Substitutions in a nanobody against a PemK/MazF family toxin

The target was a type II toxin-antitoxin system PemK/MazF family toxin from Bacteroidota.

Target sequence: MSFQQGDIVWVDFPFTDGTQTKPRPALVISNEVVNDTGDYILIQITSKVKKDGLSLELTSEDYQEAPLEIKSFIRFHKIFILNESLILSKKTAITKTFKEKVIDSILSLLK

Starting nanobody, numbered sequentially along its chain: EVQLVESGGGLVQPGGSLRLSCAASGFSIRGYDLSWVRQAPGKGLEWIGEIDAYGETDYNPSLKSLVTISRDNSKNTLYLQMNSLRAEDTATYYCTANDGGYSSGGYAMRYWGQGTTVTVSS

Here is the predicted structure of the unmutated complex.
Amino acid sequence: MSFQQGDIVWVDFPFTDGTQTKPRPALVISNEVVNDTGDYILIQITSKVKKDGLSLELTSEDYQEAPLEIKSFIRFHKIFILNESLILSKKTAITKTFKEKVIDSILSLLK
Amino acid sequence: EVQLVESGGGLVQPGGSLRLSCAASGFSIRGYDLSWVRQAPGKGLEWIGEIDAYGETDYNPSLKSLVTISRDNSKNTLYLQMNSLRAEDTATYYCTANDGGYSSGGYAMRYWGQGTTVTVSS
């Protein structure tokens, strides 16, 4: 089972001390150099509206495939690594244009 | 008619536990960020915490060890579990729902319940 940069995937990952009743979405940002190891670099997707300048809104035009059902945001500072064994399935994908925007936003935090 | 109705309040002894419910009608909570807020008599509003549409919680640090927020989208209901209650937890407790789909451009629709009163007293 393999995933590509720009895929939105469901992950099974304990995030808080509360109950985890359902998988949550994340965006694959790593390219094949990392992905071929079986590890993936991911970014959190949230439904929370934040005004800290660290979110990119996902609109219907940003999806290459069907949009997520819930209005969602990329938190481009919330980067994490998971092995493929914790990635349940691909749900959808973003466009090349939006992927470049996400990557540029991340890079702006590292310069 | 959009409504949020809190229930489960009442009198409880110090050290006790209580579970509050917030039942939504007229809309599905599935796409909403949900939160709990309380107001002690004569005081301002105090944010307790929130749970996003994907189930991630965030809590007021001063209350984190005492409270748990959960949601059940199939019952259209938000919950607040409170443990080790103290007299200072006496308050009216409100739930809120935000439309999580609005951009950072300032559009937000926030619904409020009418509140349920919790009294912690021997």
């Amino acid at each position: 089972m393999s995933f590509q940069q720009g895929d939105i995937v469901w992950v099974d990952f304990p995030f808080t001390d509360g109950t985890q009743t359902k998988p949550r979405p994340a965006l694959v940002i790593s390219n094949e150099v990392v992905n071929d190891t079986g590890d993936y670099i991911l970014i959190q997707i949230t439904s929370k509206v934040k005004k800290d300048g660290l979110s990119l809104e996902l609109t219907s035009e940003d999806y290459q495939e069907a949009p997520l059902e819930i209005k969602s945001f990329i938190r481009f500072h919330k980067i994490f690594i998971l092995n493929e064994s914790l990635i349940l399935s691909k749900k959808t994908a973003i466009t090349k244009t939006f992927k470049e925007k996400v990557i540029d936003s991340i890079l702006s935090l590292l310069k | 008619e959009v409504q949020l109705v809190e229930s489960g309040g009442g009198l409880v002894q110090p050290g006790g536990s209580l579970r509050l419910s917030c039942a939504a009608s007229g809309f599905s909570i599935r796409g909403y960020d949900l939160s709990w807020v309380r107001q002690a008599p004569g005081k301002g509003l105090e944010w307790i915490g929130e749970i996003d549409a994907y189930g991630e919680t965030d809590y007021n640090p001063s209350l984190k060890s005492l409270v748990t927020i959960s949601r059940d989208n199939s019952k259209n209901t938000l919950y607040l579990q409170m443990n080790s209650l103290r007299a200072e937890d006496t308050a009216t407790y409100y739930c809120t729902a935000n439309d999580g789909g609005y951009s950072s451009g300032g559009y937000a629709m926030r619904y409020w319940g009418q509140g349920t009163t919790v009294t912690v007293s021997s």

All structures and binding outcomes here were predicted by computation rather than measured.

1. The first round made the substitution E56D in the binder's CDR2, where glutamate formed a salt bridge with target R24 and a hydrogen bond to target Q44. When introduced into this binder, it had no clear effect on predicted binding. The shorter aspartate kept both interactions, which probably explained the tie, and added a backbone hydrogen bond to target K48. The starting design remained the reference, the best design so far.

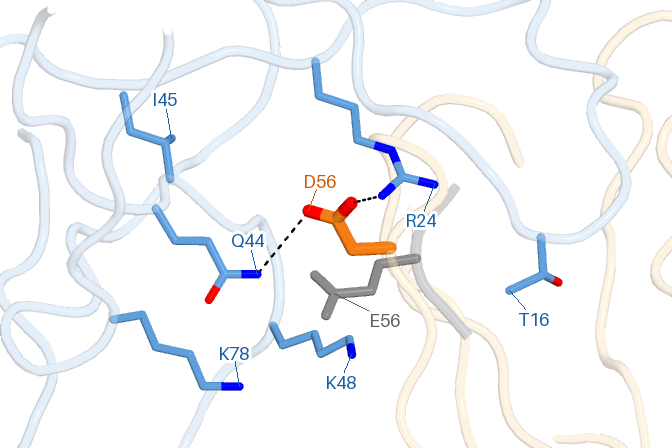
E56D near target R24, Q44 and K48, with the old side chain in gray, the new one in orange and target residues in blue. Dashes in these pictures mark polar contacts in a single prediction; the discussion ignores those that don't recur across predictions.

2. G31T/G100V replaced glycines in CDR1 and CDR3. The first had only brushed target I70, and the second target S47, V49, K71 and F73. This variant's predicted affinity was higher than the reference's, and both substitutions were kept. In a shifted pose, T31 rested against target E69 and I70, while binder V100 and Y102 made backbone-to-backbone hydrogen bonds with target K71 and E69, respectively. A closer fit to this loop may have outweighed the loss of binder E56's bridge to target R24, though neither substitution could be credited alone.

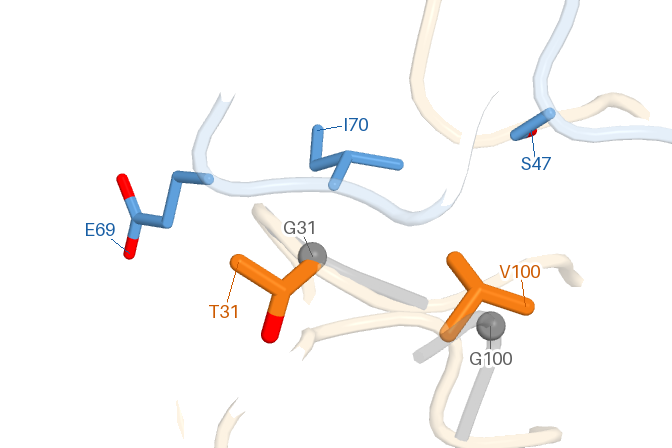
G31T/G100V near target S47, E69 and I70, with the old binder laid onto the new pose.

3. E56D returned in the new pose, where the glutamate hydrogen-bonded to target Q44 and T46 and paired with target K78. When it was tried, binding held steady, per the model. Aspartate kept the bond to Q44 and formed salt bridges with target R24 and K48, apparently an even trade. The reference stayed as it was.

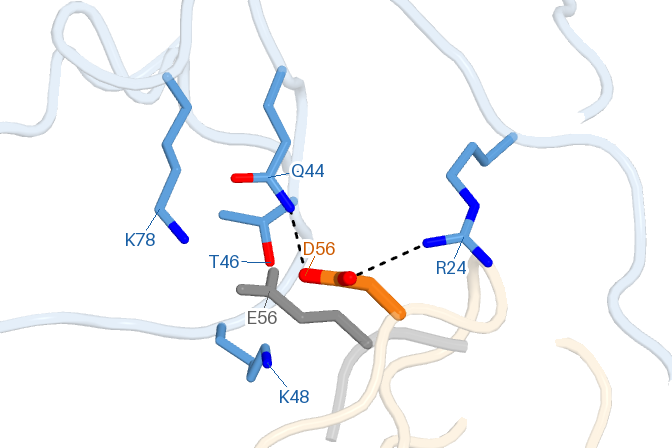
E56D among target R24, Q44, T46, K48 and K78.

4. E50W changed a CDR2 glutamate that lay against target K48. With tryptophan present, the binder's hold was expected to stay about the same, and it was not adopted. The ring lay against the same lysine, suggesting that this contact did not depend on a negative charge.

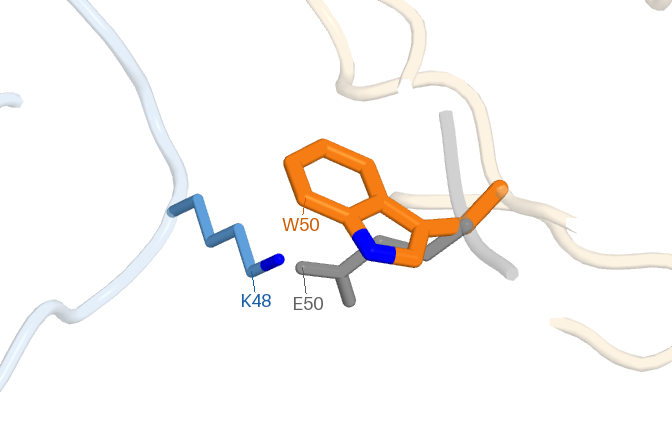
E50W beside target K48.

5. D52A/Y54T shortened two CDR2 side chains. D52 had hydrogen-bonded to target T46 and the S47 backbone and touched K48. Y54 had nestled against target W10, P25, I45, T46, S47 and I70, with hydrogen bonds to R24 and S72. With this pair, predicted binding weakened greatly, and it was dropped. No reliable pose emerged, so the new contacts were unknown. Removing both a carboxylate and an aromatic ring probably undermined the core of the interface, but their shares could not be separated.

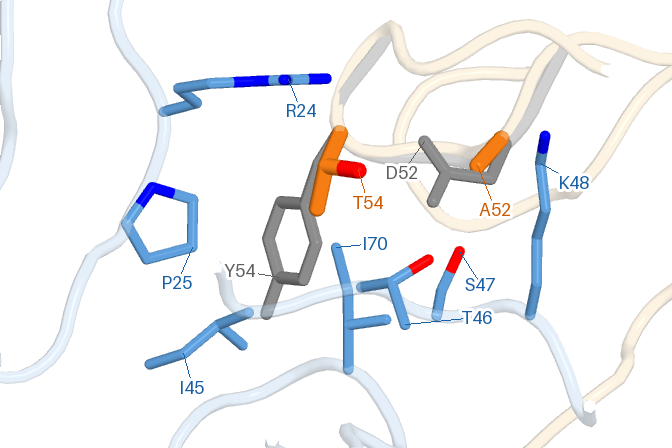
D52A/Y54T laid onto the earlier design's pose, near target P25, T46, S47, K48 and I70.

6. R30Y replaced a CDR1 arginine that formed a salt bridge with target E69. Introduced into the reference, it left predicted binding essentially unchanged. Tyrosine hydrogen-bonded to the same glutamate, so one polar contact seemed able to stand in for another. The binder kept R30.

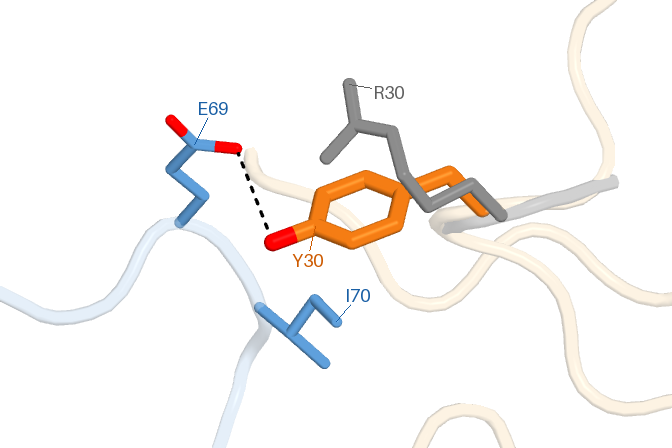
R30Y near target E69 and I70.

7. E56Q removed the charge from the CDR2 glutamate that contacted target Q44, T46 and K78. The variant's computed affinity was similar to that of the reference, which stayed in place. Glutamine leaned on target R24 and Q44 and hydrogen-bonded to Q44 and the I45 backbone. Neutral contacts apparently made up for the salt bridge.

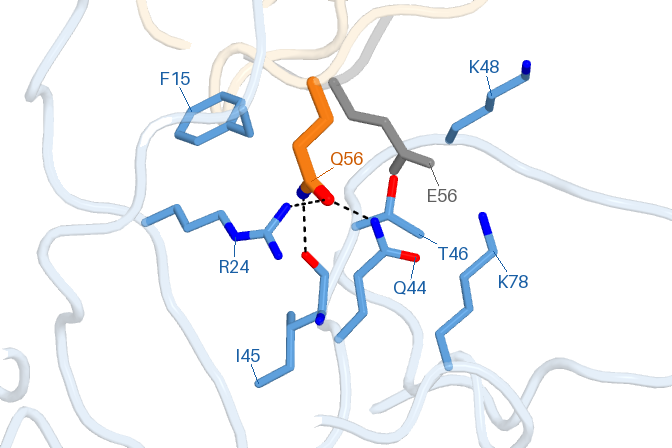
E56Q among target R24, Q44, I45, T46 and K78.

8. D33N altered a CDR1 aspartate that hydrogen-bonded to target S47. Once it was tried, modelled binding rose, and N33 joined the reference. Asparagine kept that bond, settled against the serine and added a hydrogen bond to its backbone. An amide can donate hydrogen bonds as well as accept them, which may have suited this loop better than a carboxylate.

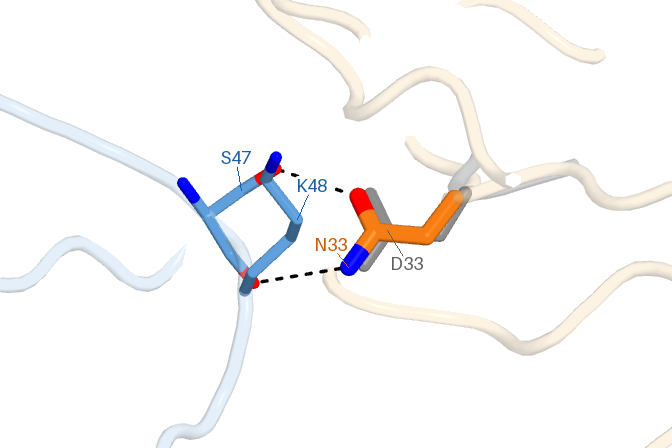
D33N beside target S47 and K48.

9. A53N/Y102R changed two loops. In CDR2, A53 had touched target I70 and made a backbone hydrogen bond to S47. In CDR3, Y102 had lain against target E69 and K71, pairing its backbone with that of E69. With both substitutions present, the binder's hold was predicted to loosen sharply, and neither was kept. The variant could not be placed with confidence. Crowding at binder position 53 and loss of the ring at 102 were both plausible causes.

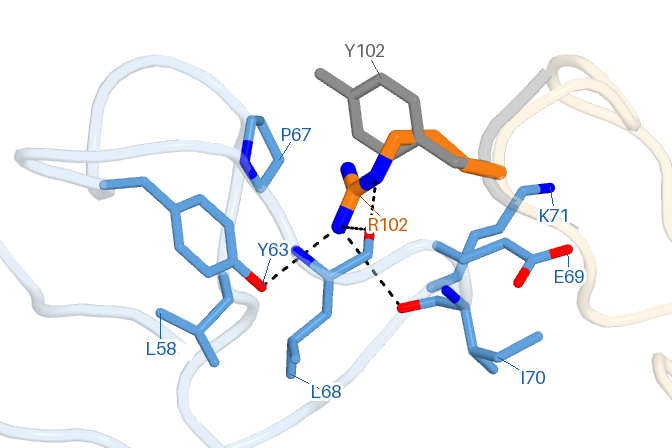
Y102R near target Y63, L68, E69 and K71.

10. S103Y enlarged a CDR3 serine that had no lasting contact with the target. With it, predicted binding held steady. Tyrosine found no consistent partner either, so its extra surface probably went unused, and the reference retained serine.

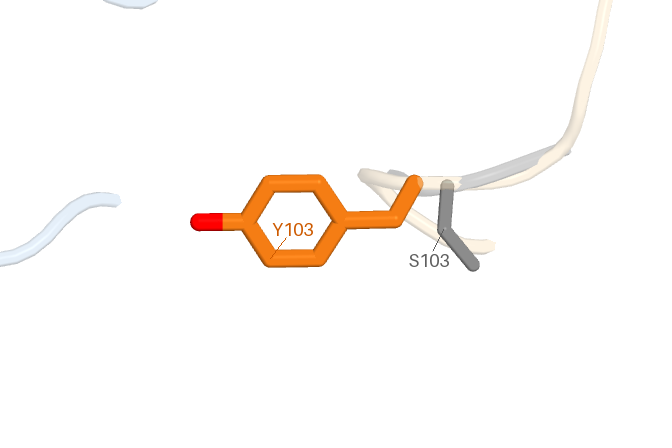
S103Y, with no target residue close enough to be drawn.

11. D52W replaced the CDR2 aspartate that contacted target T46, S47 and K48. When introduced, it impaired predicted binding and was set aside. Tryptophan pressed against S47 and K48 but made neither of aspartate's hydrogen bonds, and binder N33 lost its contacts with target S47. The bulky ring seemed to disrupt a polar network shared by CDR1 and CDR2.

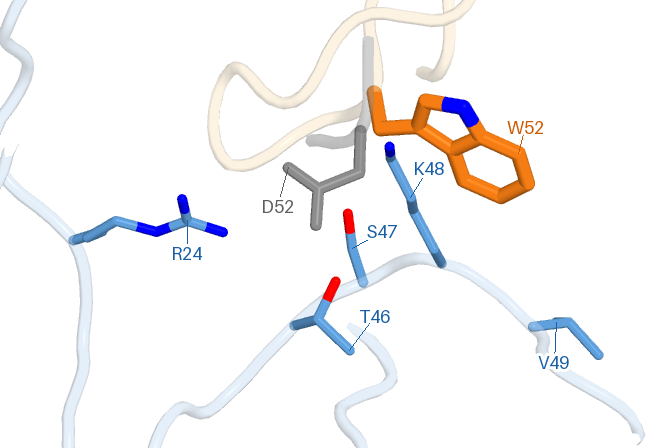
D52W beside target T46, S47 and K48.

12. G101S changed a CDR3 glycine that only grazed target E69 and K71. The variant's predicted affinity exceeded the reference's, and it was carried forward. Serine itself made little contact, but neighboring Y102 gained packing and a hydrogen bond with target Y63, and binder D52 gained packing with target S47. The benefit was probably indirect, with a less flexible backbone helping to position the tyrosine.

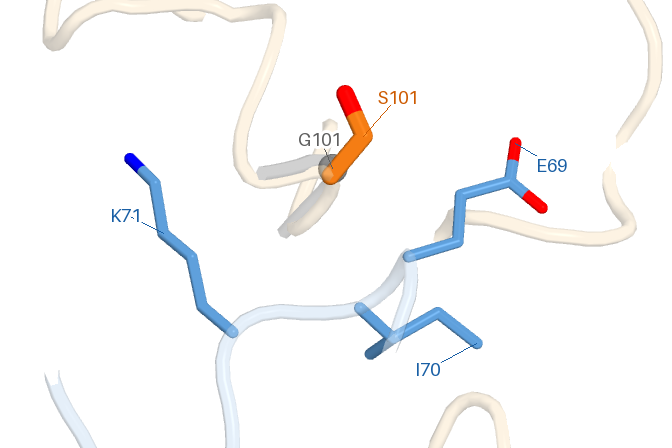
G101S near target E69, I70 and K71.

13. E56D came up again, with the glutamate now bridging to target K48 and K78 and hydrogen-bonding to Q44 and T46. Tried in this setting, it left binding level, according to the model, and was not retained. Aspartate kept target Q44 and K48 as partners and gained R24 while giving up T46 and K78, which again looked like a balanced exchange.

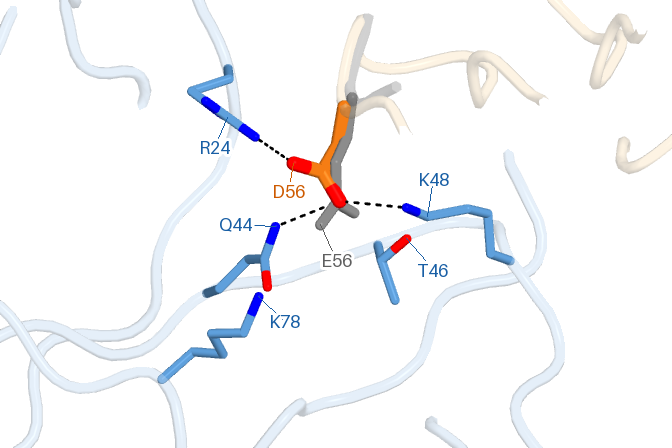
E56D with target R24, Q44, T46, K48 and K78.

14. Y54R replaced the CDR2 tyrosine that sat against target W10, P25, I45, T46, S47 and I70 and hydrogen-bonded to S72. With arginine there, the binder's hold was expected to loosen greatly, so tyrosine stayed. The prediction gave no dependable pose. A flexible, charged side chain was probably a poor match for the largely nonpolar patch that the ring had covered.

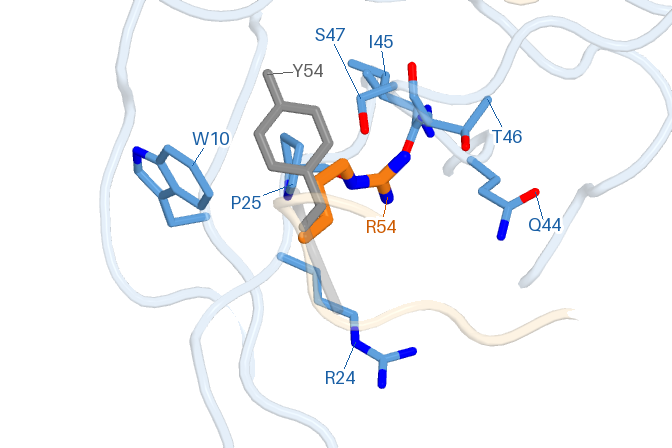
Y54R laid onto the earlier design's pose, near target W10, R24, P25 and I45.

15. E56D/S101R changed the CDR2 glutamate contacting target Q44, T46, K48 and K78, along with the CDR3 serine skimming target E69, I70 and K71. With the pair, predicted binding improved, and the variant became the reference. D56 kept the hydrogen bond to target Q44 and the bridge to K48, while R101 made only glancing contact. E56D alone had been neutral in round 13, which pointed to the arginine or the combination, but the contacts did not explain the gain.

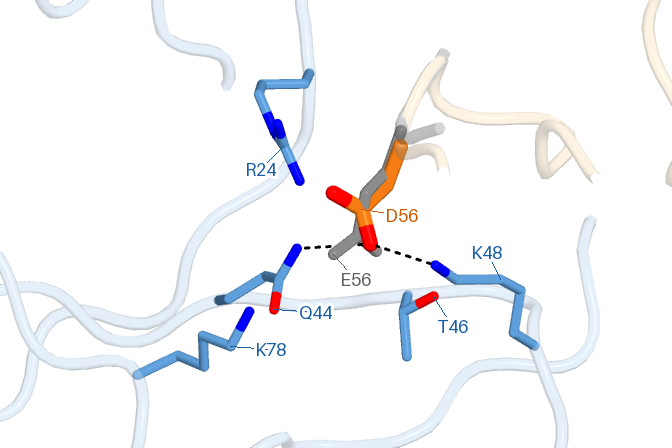
E56D near target R24, Q44, T46, K48 and K78.

16. R30L/G106L replaced the CDR1 arginine paired with target E69 and a CDR3 glycine that lightly touched target K71. Introduced together, they impaired predicted binding and were discarded. L30 merely brushed target I70, and L106 found no steady partner. The lost salt bridge may have mattered because leucine, unlike the tyrosine of round 6, offered no hydrogen bond in its place. Losing the glycine could also have contributed.

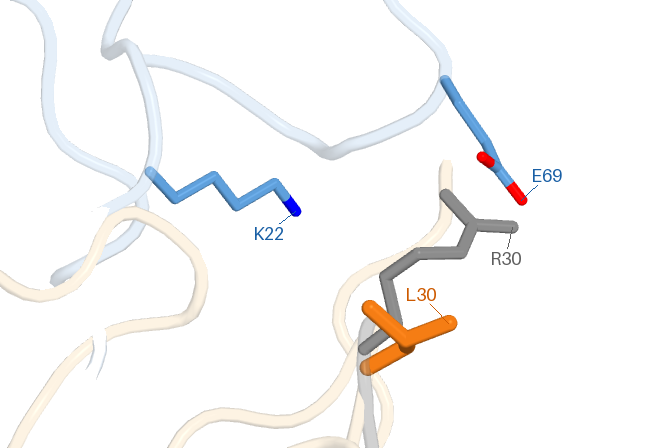
R30L near target K22 and E69.

17. R101G/G106R swapped two CDR3 residues, the arginine grazing target E69, I70 and K71 and the glycine grazing K71. The variant's computed affinity was lower than that of the reference, which stood. Neither new residue made firm contact, and binder Y102 lost its hydrogen bonds to target Y63 and the L58 backbone, while gaining contact with target S60 and P67. This echoed round 12 in reverse, suggesting that glycine at 101 let the tyrosine shift, although G106R was not tested alone.

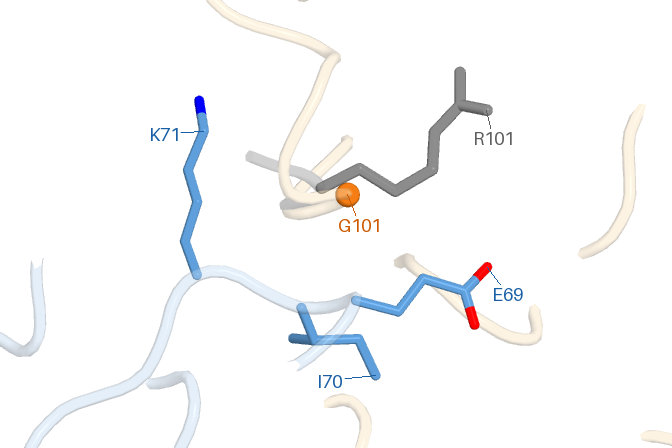
R101G near target E69, I70 and K71.

18. D52T/Y102H changed the CDR2 aspartate bonded to target T46 and S47, and the CDR3 tyrosine that spanned target L58, T59, Y63 and L68 through K71. When the pair was tried, binding dropped steeply, per the model, and it was rejected. T52 touched only target K48. H102 kept the backbone bond to target E69 but rested only on E69 and I70. Lost hydrogen bonds at both sites and reduced ring packing probably contributed, in unknown proportions.

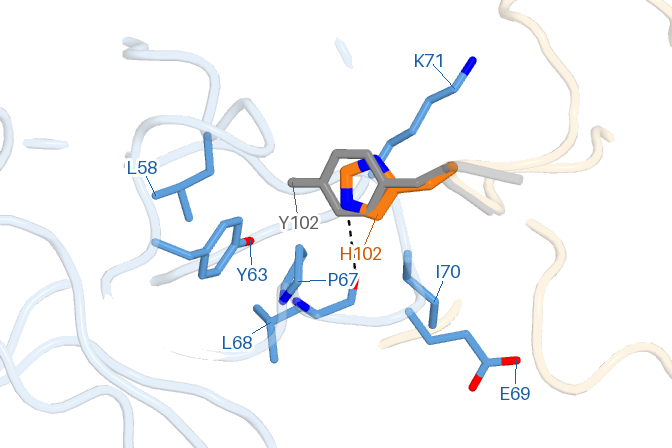
Y102H near target L58, Y63, E69 and I70.

The best design was that of round 15. It carried G31T/D33N/E56D/G100V/G101R and was predicted to bind far better than the starting nanobody.

Final sequence: EVQLVESGGGLVQPGGSLRLSCAASGFSIRTYNLSWVRQAPGKGLEWIGEIDAYGDTDYNPSLKSLVTISRDNSKNTLYLQMNSLRAEDTATYYCTANDVRYSSGGYAMRYWGQGTTVTVSS

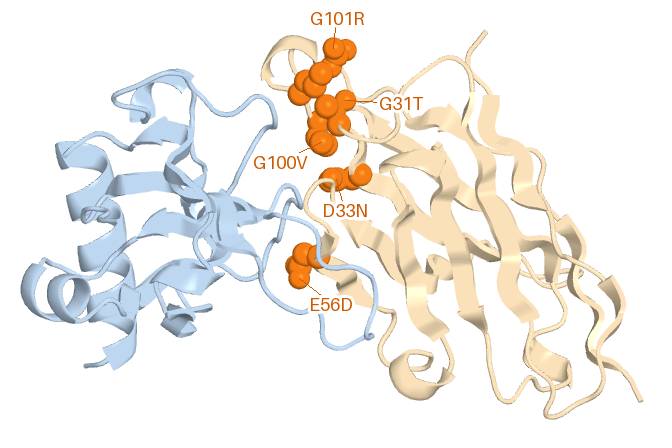
The final complex, with the target in pale blue, the binder in pale orange and side chains that differ from the start as orange spheres.

The predictions favored a binder that held two neighboring parts of this target. Around target Q44 through K48, they favored compact hydrogen-bonding side chains, binder N33 and D52, together with the ring of binder Y54 against target W10, P25, I45 and I70. Binder D56 and D58 supplied negative charge beside target K48, although position 56 had also tolerated neutral glutamine.

Along target L68 through K71, they favored backbone pairing by binder V100 and Y102, with that tyrosine reaching target L58 and Y63. Serine or arginine was preferred to glycine at binder position 101, and position 30 seemed to need a polar partner for target E69.

The clearest things to avoid were bulk at binder position 52 and arginine in place of the ring at 54. Replacing binder A53, Y102 or G106 also looked risky, though each was changed only as part of a pair. Larger aromatic side chains at binder positions 50 and 103 brought no predicted gain.